# Side-chain replacements in a minibinder against a thioredoxin domain-containing protein

The target was a thioredoxin domain-containing protein.

Target sequence: MQVHLYSSSFCGACTATRAVIDQAAALVSNVDITEVNVAVHPEAAERADITATPTVVIENTAGEQVFRAEGVPTINQVLTSLALAL

Starting binder sequence: SPNSWNFSDRQYARIMILAIRIFLPKAQRAAKRTLRRFLNADGEEEDEGDPDEPPSEEELERYERRLLRKADDLGARAIGDAIERVAKAALAQ

Backbone model:
């Protein structure tokens, strides 16, 4: 399953979100995390309709988007969203 | 909002019960003992098998059914909180 973190520079909420995602990924096998800085890759952010950072998009192994959310998650919220990708 | 991290208490409990299948095998001993302690807190049922071995598929299915029954008795929030403790025990290994 794939986790896309859309972020911006100098973003404390993005740093906090990255930390929680890293913790959750340590528990779950086969989680690929890709971080996309929206200023560095504006075309990718536009294709994904990113309007705020942090935004997390989760895709299953078939590449289908199964979840998306904005703001800083708890560990439970990330684990719950990863379960949708099973 | 469909793009928020929000889940209803019932969705939260059911999805977290399903997520047990992801991380209980990976974080075997501490997570498995923590989950069994929660399930057996009222002393009703002794768990089968070695608590230090990876759970079988049948064992995972039994844990899921027991957690769903406890959700009816204790409420979905209490189940979500218990599963969070299991996940945290797994991270500590």
């Amino acid at each position: 399953m794939q986790v896309h973190l859309y972020s911006s520079s100098f973003c404390g909420a993005c740093t906090a979100t990255r930390a929680v995602i890293d913790q959750a990924a340590a528990l779950v096998s086969n989680v690929d995390i890709t971080e996309v800085n929206v200023a560095v890759h504006p075309e990718a952010a536009e294709r994904a309709d990113i309007t705020a950072t942090p935004t997390v998009v989760i895709e299953n192994t078939a590449g289908e988007q199964v979840f998306r959310a904005e703001g800083v998650p708890t560990i439970n919220q990330v684990l719950t969203s990863l379960a949708l990708a099973l | 909002s469909p793009n928020s991290w929000n889940f209803s208490d019932r969705q939260y409990a059911r999805i977290m019960i399903l997520a047990i299948r992801i991380f209980l095998p990976k974080a075997q001993r501490a997570a498995k003992r923590t989950l069994r302690r929660f399930l057996n807190a009222d002393g009703e049922e002794e768990d089968e098998g070695d608590p230090d071995e990876p759970p079988s598929e049948e064992e995972l299915e039994r844990y899921e059914r027991r957690l769903l029954r406890k959700a009816d008795d204790l409420g979905a929030r209490a189940i979500g909180d218990a599963i969070e403790r299991v996940a945290k025990a797994a991270l500590a290994q």

All structures and effects on binding were computed, not measured.

Step 1. Y12W+I22Q+I83F gave a better predicted binder than the start and became the reference, the design on which further replacements were made. In binder helix 1, W12 still lay against target T80 but lacked the tyrosine's hydrogen bond to target N76. Q22 stayed against target V28 and L86, and its amide added hydrogen bonds to the backbone of target L82 and A83. In helix 4, F83 grazed target N76, L79 and T80, where isoleucine had made no lasting contact. The binder shifted, moving its loop residue W5 from target V56, A69 and G71 toward T80 and L84. No replacement could be credited individually.

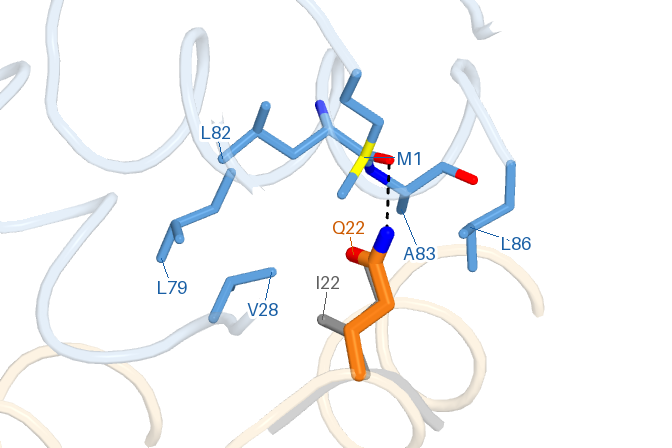
I22Q beside target V28, L82, A83 and L86, with the old side chain gray, the new one orange and target residues blue. The close-ups each come from a single predicted structure, whose polar contacts are dashed; a bond that most other predictions lack is treated as absent in the text.

Step 2. With L24P, computed binding went down sharply. The binder's loop leucine had rested on target L27 and S29 and shared a backbone hydrogen bond with that L27; the variant could not be placed reliably on the target. Proline lacks an amide hydrogen and restricts the backbone, which this version of the binder apparently could not accommodate.

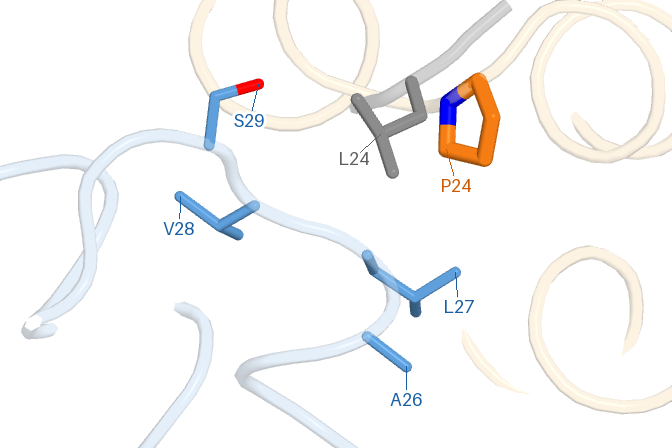
L24P with target A26, L27, V28 and S29.

Step 3. R37A+L60F+F83M was a poorer predicted binder than the reference. Binder positions 37 and 60, in helices 2 and 3, had no persistent contact with the target before or after. M83 settled against target N76 but lacked the ring's light reach to target L79 and T80. Elsewhere, binder W12 gained target N76 and binder A87 gained target I75, while W5 left target T80.

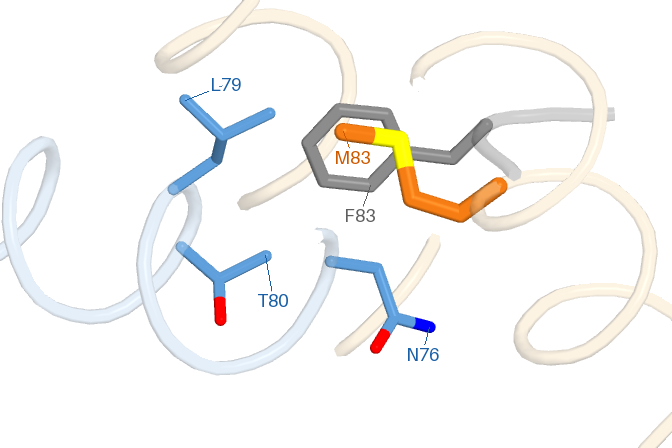
F83M with target N76, L79 and T80.

Step 4. W5F+L18Y+A19F was predicted to destabilize the complex greatly, and no dependable binding mode emerged. Binder W5 had lain against target F67, Q77, T80 and L84, while L18 and A19 in helix 1 had skimmed target A83. A smaller ring in the loop may have covered too little surface, or the new aromatics may have crowded the target helix.

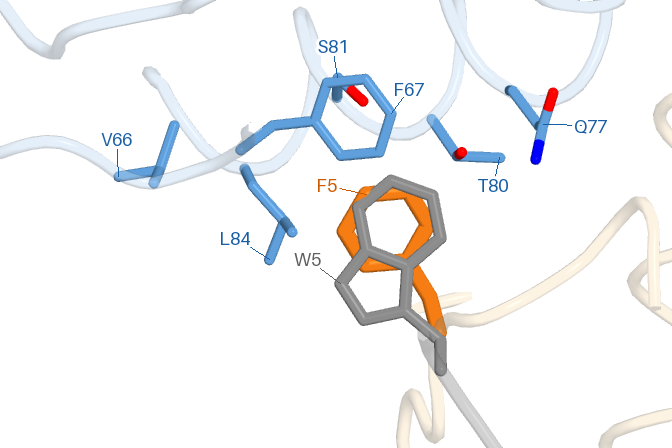
W5F with target F67, Q77, T80 and L84.

Step 5. F83M alone made a much poorer predicted binder, with no well-defined position on the target. The phenyl ring's contacts with target N76, L79 and T80 had been light, yet a flexible methionine seemed unable to stand in for it. The contacts did not explain why the same replacement cost less in the combination of step 3.

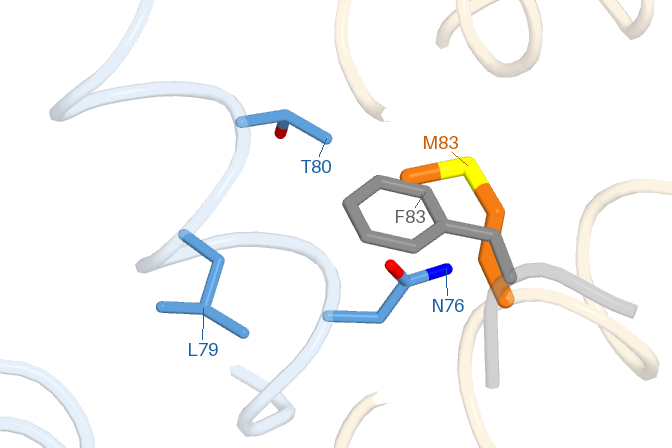
F83M beside target N76, L79 and T80.

Step 6. Computed binding fell steeply with N3M+W12L+F83H, leaving the bound arrangement uncertain. Binder N3 had brushed target F67 and R68, and both W12 and F83 had reached target T80. Shrinking one aromatic side chain and making the other more polar plausibly weakened that patch, although the effects were not separated.

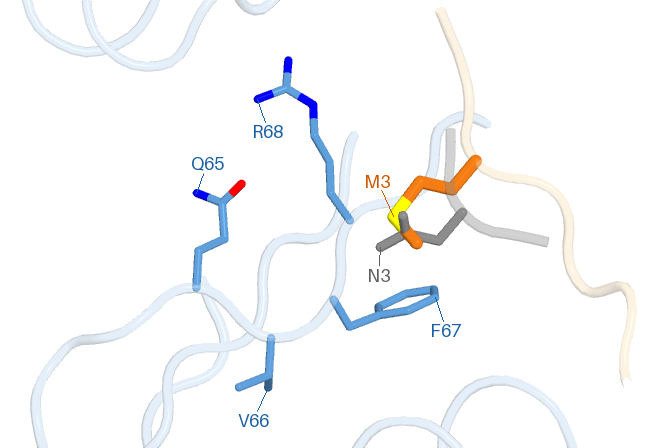
N3M with target Q65, V66, F67 and R68.

Step 7. L24P+E84M+L91H was a far poorer predicted binder and yielded no trustworthy complex. In binder helix 4, L91 had nestled against target Q23, L27 and I75, and E84 had just reached target N76. Histidine might suit the leucine's largely nonpolar site poorly, but L24P alone had already caused a large loss from this reference.

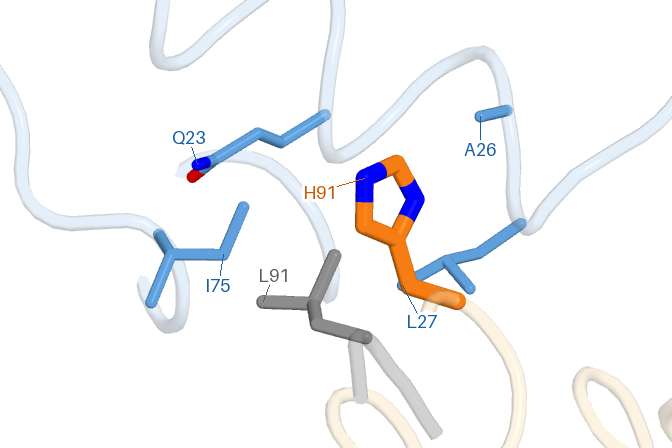
L91H with target Q23, A26, L27 and I75.

Step 8. S1T+F23Y+F83T sent computed binding far down, and the binder had no reliable placement. Its S1 had made no regular contact, whereas its loop residue F23 had sat among target L27, V28 and L79. Adding a hydroxyl among those nonpolar side chains and removing the F83 ring were both plausible causes.

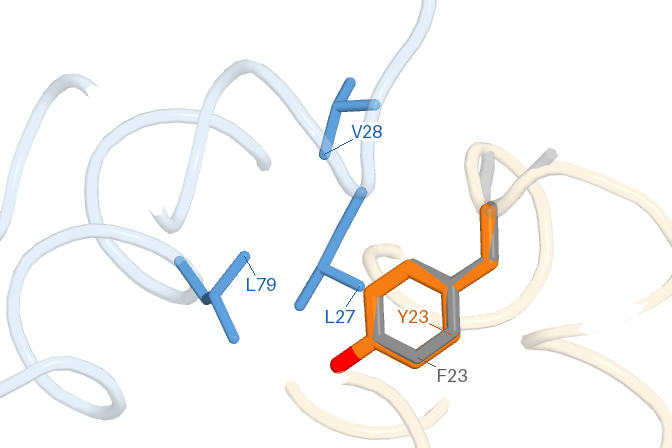
F23Y with target L27, V28 and L79.

Step 9. Q22P was predicted to destabilize the complex severely, with no convincing bound structure. Proline could not reproduce the glutamine's hydrogen bonds to the backbone of target L82 and A83. Since the starting isoleucine had also lacked them, distortion of the end of binder helix 1 seemed the likelier cause.

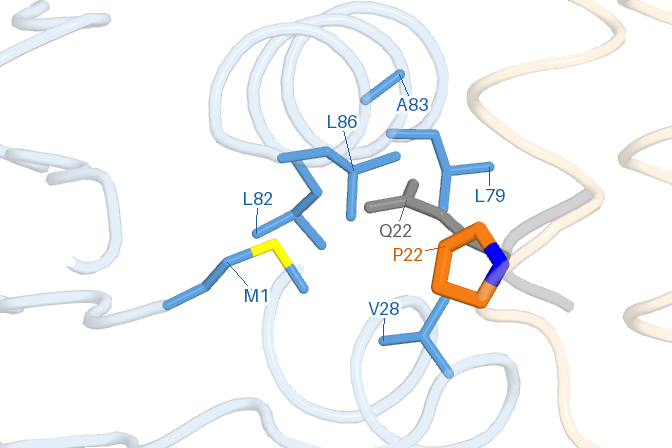
Q22P with target V28, L82, A83 and L86.

Step 10. With N3S+Q22H+A90V, computed binding went up, and this variant became the reference. Binder S3 formed a hydrogen bond through its backbone to target Q77, replacing faint contacts with target F67 and R68. H22 kept target L86 but gave up target V28 and the glutamine's hydrogen bonds. V90, in helix 4, met target L27 as alanine had. Nearby contacts were both gained and lost, and none clearly accounted for the improvement.

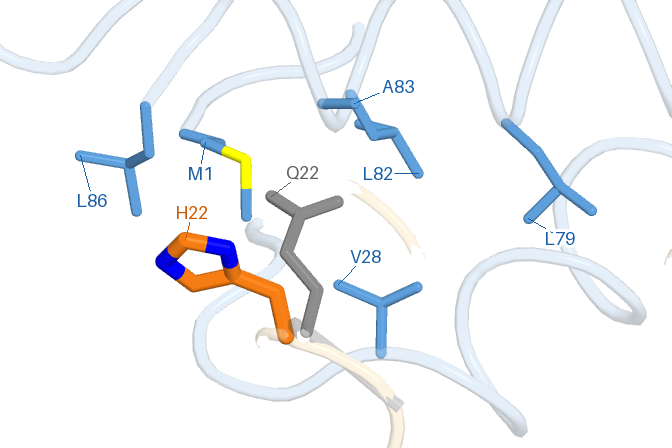
Q22H with target V28, L82, A83 and L86.

Step 11. W12Y, a return to the starting residue, produced a much poorer predicted binder. Tryptophan had leaned on target T80, which tyrosine only grazed, and the original hydrogen bond to target N76 did not return. Binder F7 and I15 picked up target T80, while W5 lost target L84. The indole apparently fitted this part of the target helix better than the phenol did.

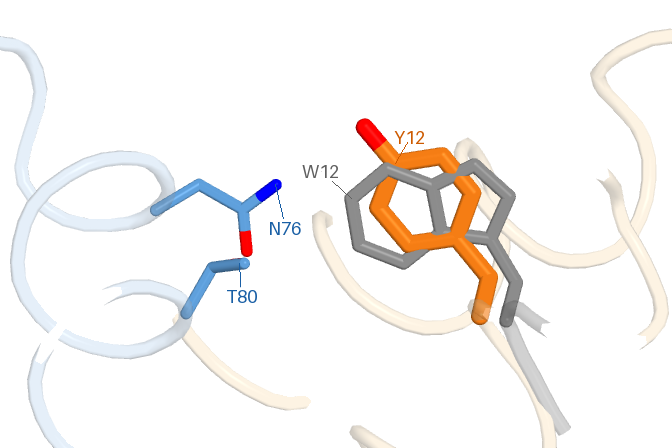
W12Y with target N76 and T80.

Step 12. I15A+H22Q+L24P was predicted to stabilize the complex greatly and was carried forward as the reference. In binder helix 1, A15 met target T80 as well as L84, and Q22 kept target L86. P24 lost the leucine's backbone hydrogen bond and only brushed target L27. The binder shifted, and W5 left target T80 and L84 to regain target V56, A69 and the hydrogen bond to the G71 backbone. The smaller alanine may have let the helix settle differently, reseating W5 and accommodating the proline that had been so costly in step 2.

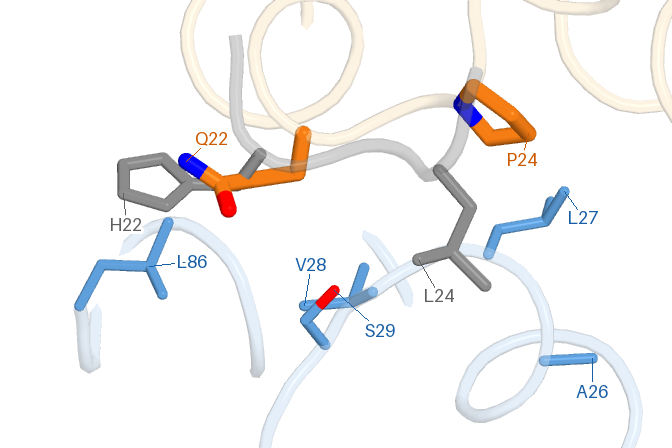
H22Q+L24P with target L27, V28, S29 and L86.

Step 13. F7E+F83L+L91M drove computed binding down heavily, and no clear binding mode remained. Binder F7 had spanned target F67, Q77, T80, S81 and L84 from the first loop, so glutamate probably put a charge on a surface suited to a ring. F83, by now firmly on target N76, L79 and T80, and L91, on target Q23, L27 and I75, were replaced too, so the loss may have been shared.

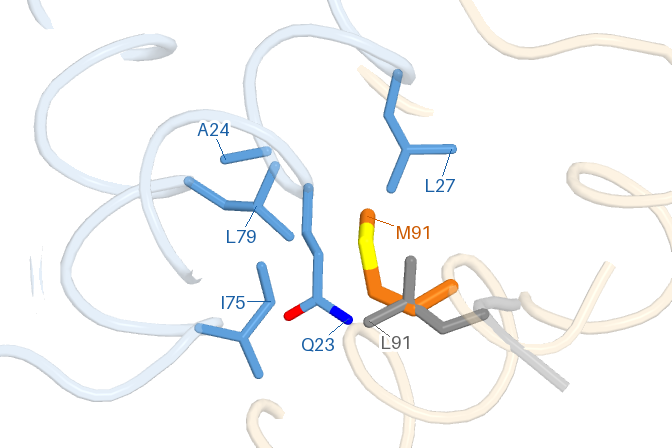
L91M overlaid on the reference's pose, with target Q23, L27, I75 and L79.

Step 14. W5F+F7V+Q11S gave a far poorer predicted binder that could not be positioned with confidence. Binder W5 had filled a site lined by target V56, F67, A69, P73, Q77 and V78, and phenylalanine lacks the ring NH needed to bond to target G71. Binder F7 and Q11 had both covered target L84. All the new side chains were smaller, which probably left this region underfilled.

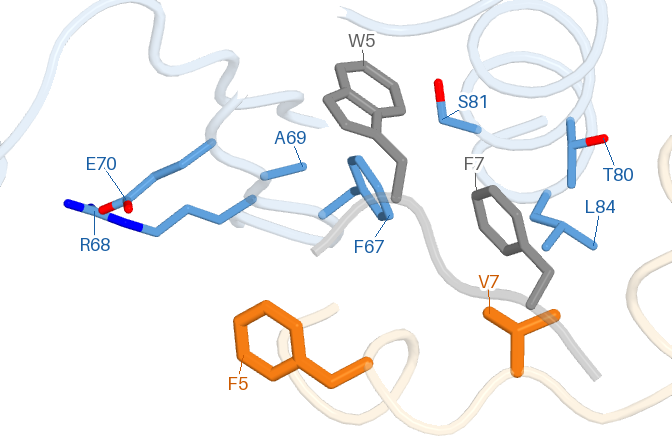
W5F+F7V overlaid on the reference's pose, with target F67, A69, T80, S81 and L84.

Step 15. V90A raised computed binding, and the restored alanine was kept in the new reference. Either side chain contacted target L27, but with alanine, binder P24 also closed onto that leucine. Less bulk on helix 4 may have let the loop approach, which suggested that valine had not driven the gain in step 10.

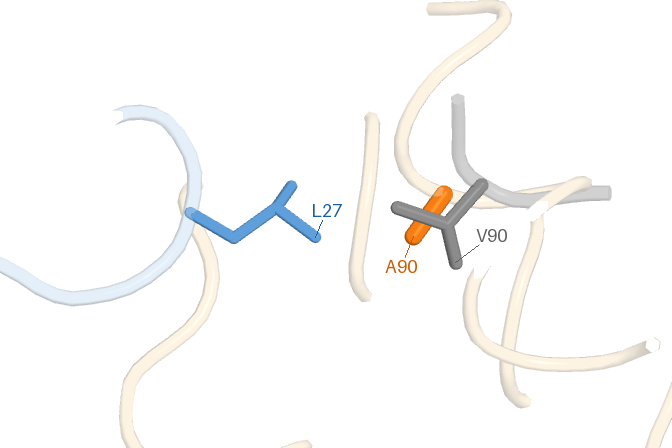
V90A with target L27.

Step 16. P2L+F83I+E84S was predicted to destabilize the complex strongly. Binder L2 lay on target Q65, where proline had skimmed target R68, and S84 exchanged the glutamate's packing against target N76 for a hydrogen bond. I83 hardly reached that asparagine and lost target L79 and T80. Removal of the ring was the likeliest cause, in line with step 5.

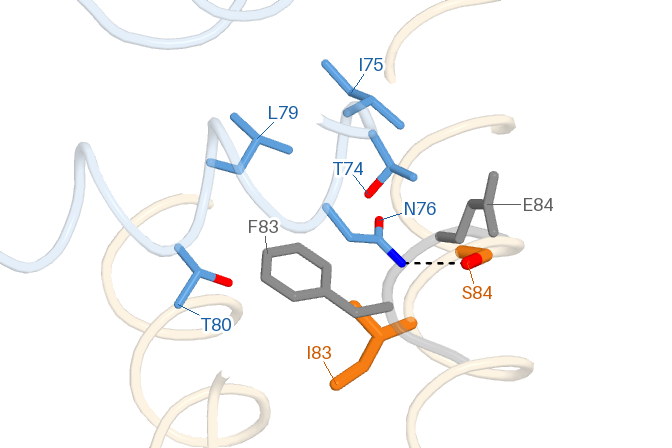
F83I+E84S with target I75, N76, L79 and T80.

Step 17. S3N+W12Q+P24S left computed binding about level, and the reference was retained. Binder position 3 stayed in light contact with target R68, A69 and E70. Q12 traded the tryptophan's coverage of target N76, Q77 and T80 for a hydrogen bond to that N76. S24 came away from the target, binder F23 lost target L79, and L91 lost target I75. The new bond may have offset some of these losses; an aromatic at position 12 was evidently not essential here.

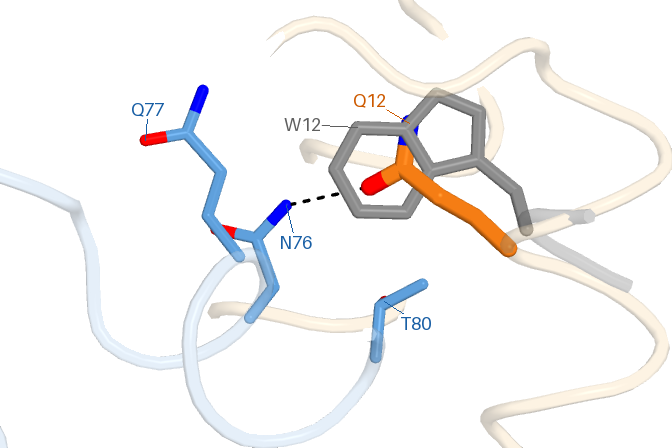
W12Q with target N76, Q77 and T80.

Step 18. S3N alone was neither a better nor a poorer predicted binder, and it was not adopted. Binder N3 made a backbone-to-backbone hydrogen bond with target R68, which serine had only brushed, to no evident benefit. This variant differed from the much poorer one of step 2 only by I15A, so the alanine mattered greatly to predicted binding when P24 was present.

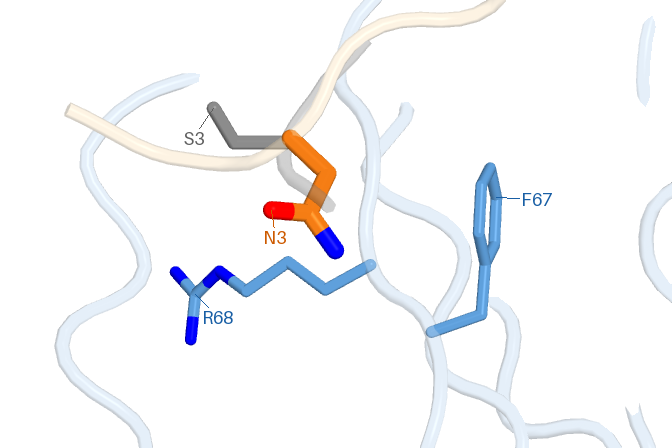
S3N with target F67 and R68.

The best design was the reference set in step 15, which differed from the start by N3S+Y12W+I15A+I22Q+L24P+I83F. It was a far better predicted binder than the start, with a confidently modelled interface.

Final binder sequence: SPSSWNFSDRQWARAMILAIRQFPPKAQRAAKRTLRRFLNADGEEEDEGDPDEPPSEEELERYERRLLRKADDLGARAIGDAFERVAKAALAQ

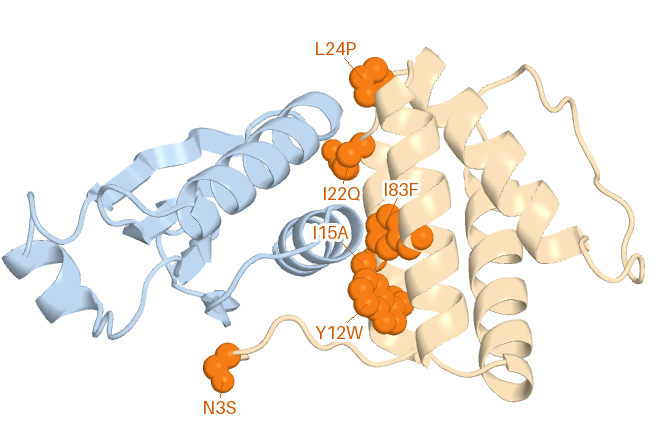
The whole final complex, with the target pale blue, the binder pale orange and side chains that differ from the start as orange spheres.

The predictions favored aromatic side chains around the target helix running from I75 to L84. Binder W5 lay between that helix and the target's strand residues V56, F67 and A69, hydrogen bonding to the backbone of target E70 and G71, and F7 covered the adjoining surface; neither was replaced alone. Binder F83 covered target N76, L79 and T80, and every variant that replaced it fared worse. At binder position 12, tryptophan was preferred to tyrosine, although glutamine was tolerated in one combination.

Beside these large residues, the predictions favored alanine at binder positions 15 and 90, facing target T80 and L84 and target L27, respectively. Nonpolar F23, P24 and L91 of the binder gathered around target L27, with Q22 against target V28 and L86, while binder position 3 accepted serine or asparagine. They disfavored proline at binder position 22, P24 together with the bulkier I15, and combinations that shrank W5 or F7 or brought polar groups to binder positions 7, 23, 83 or 91.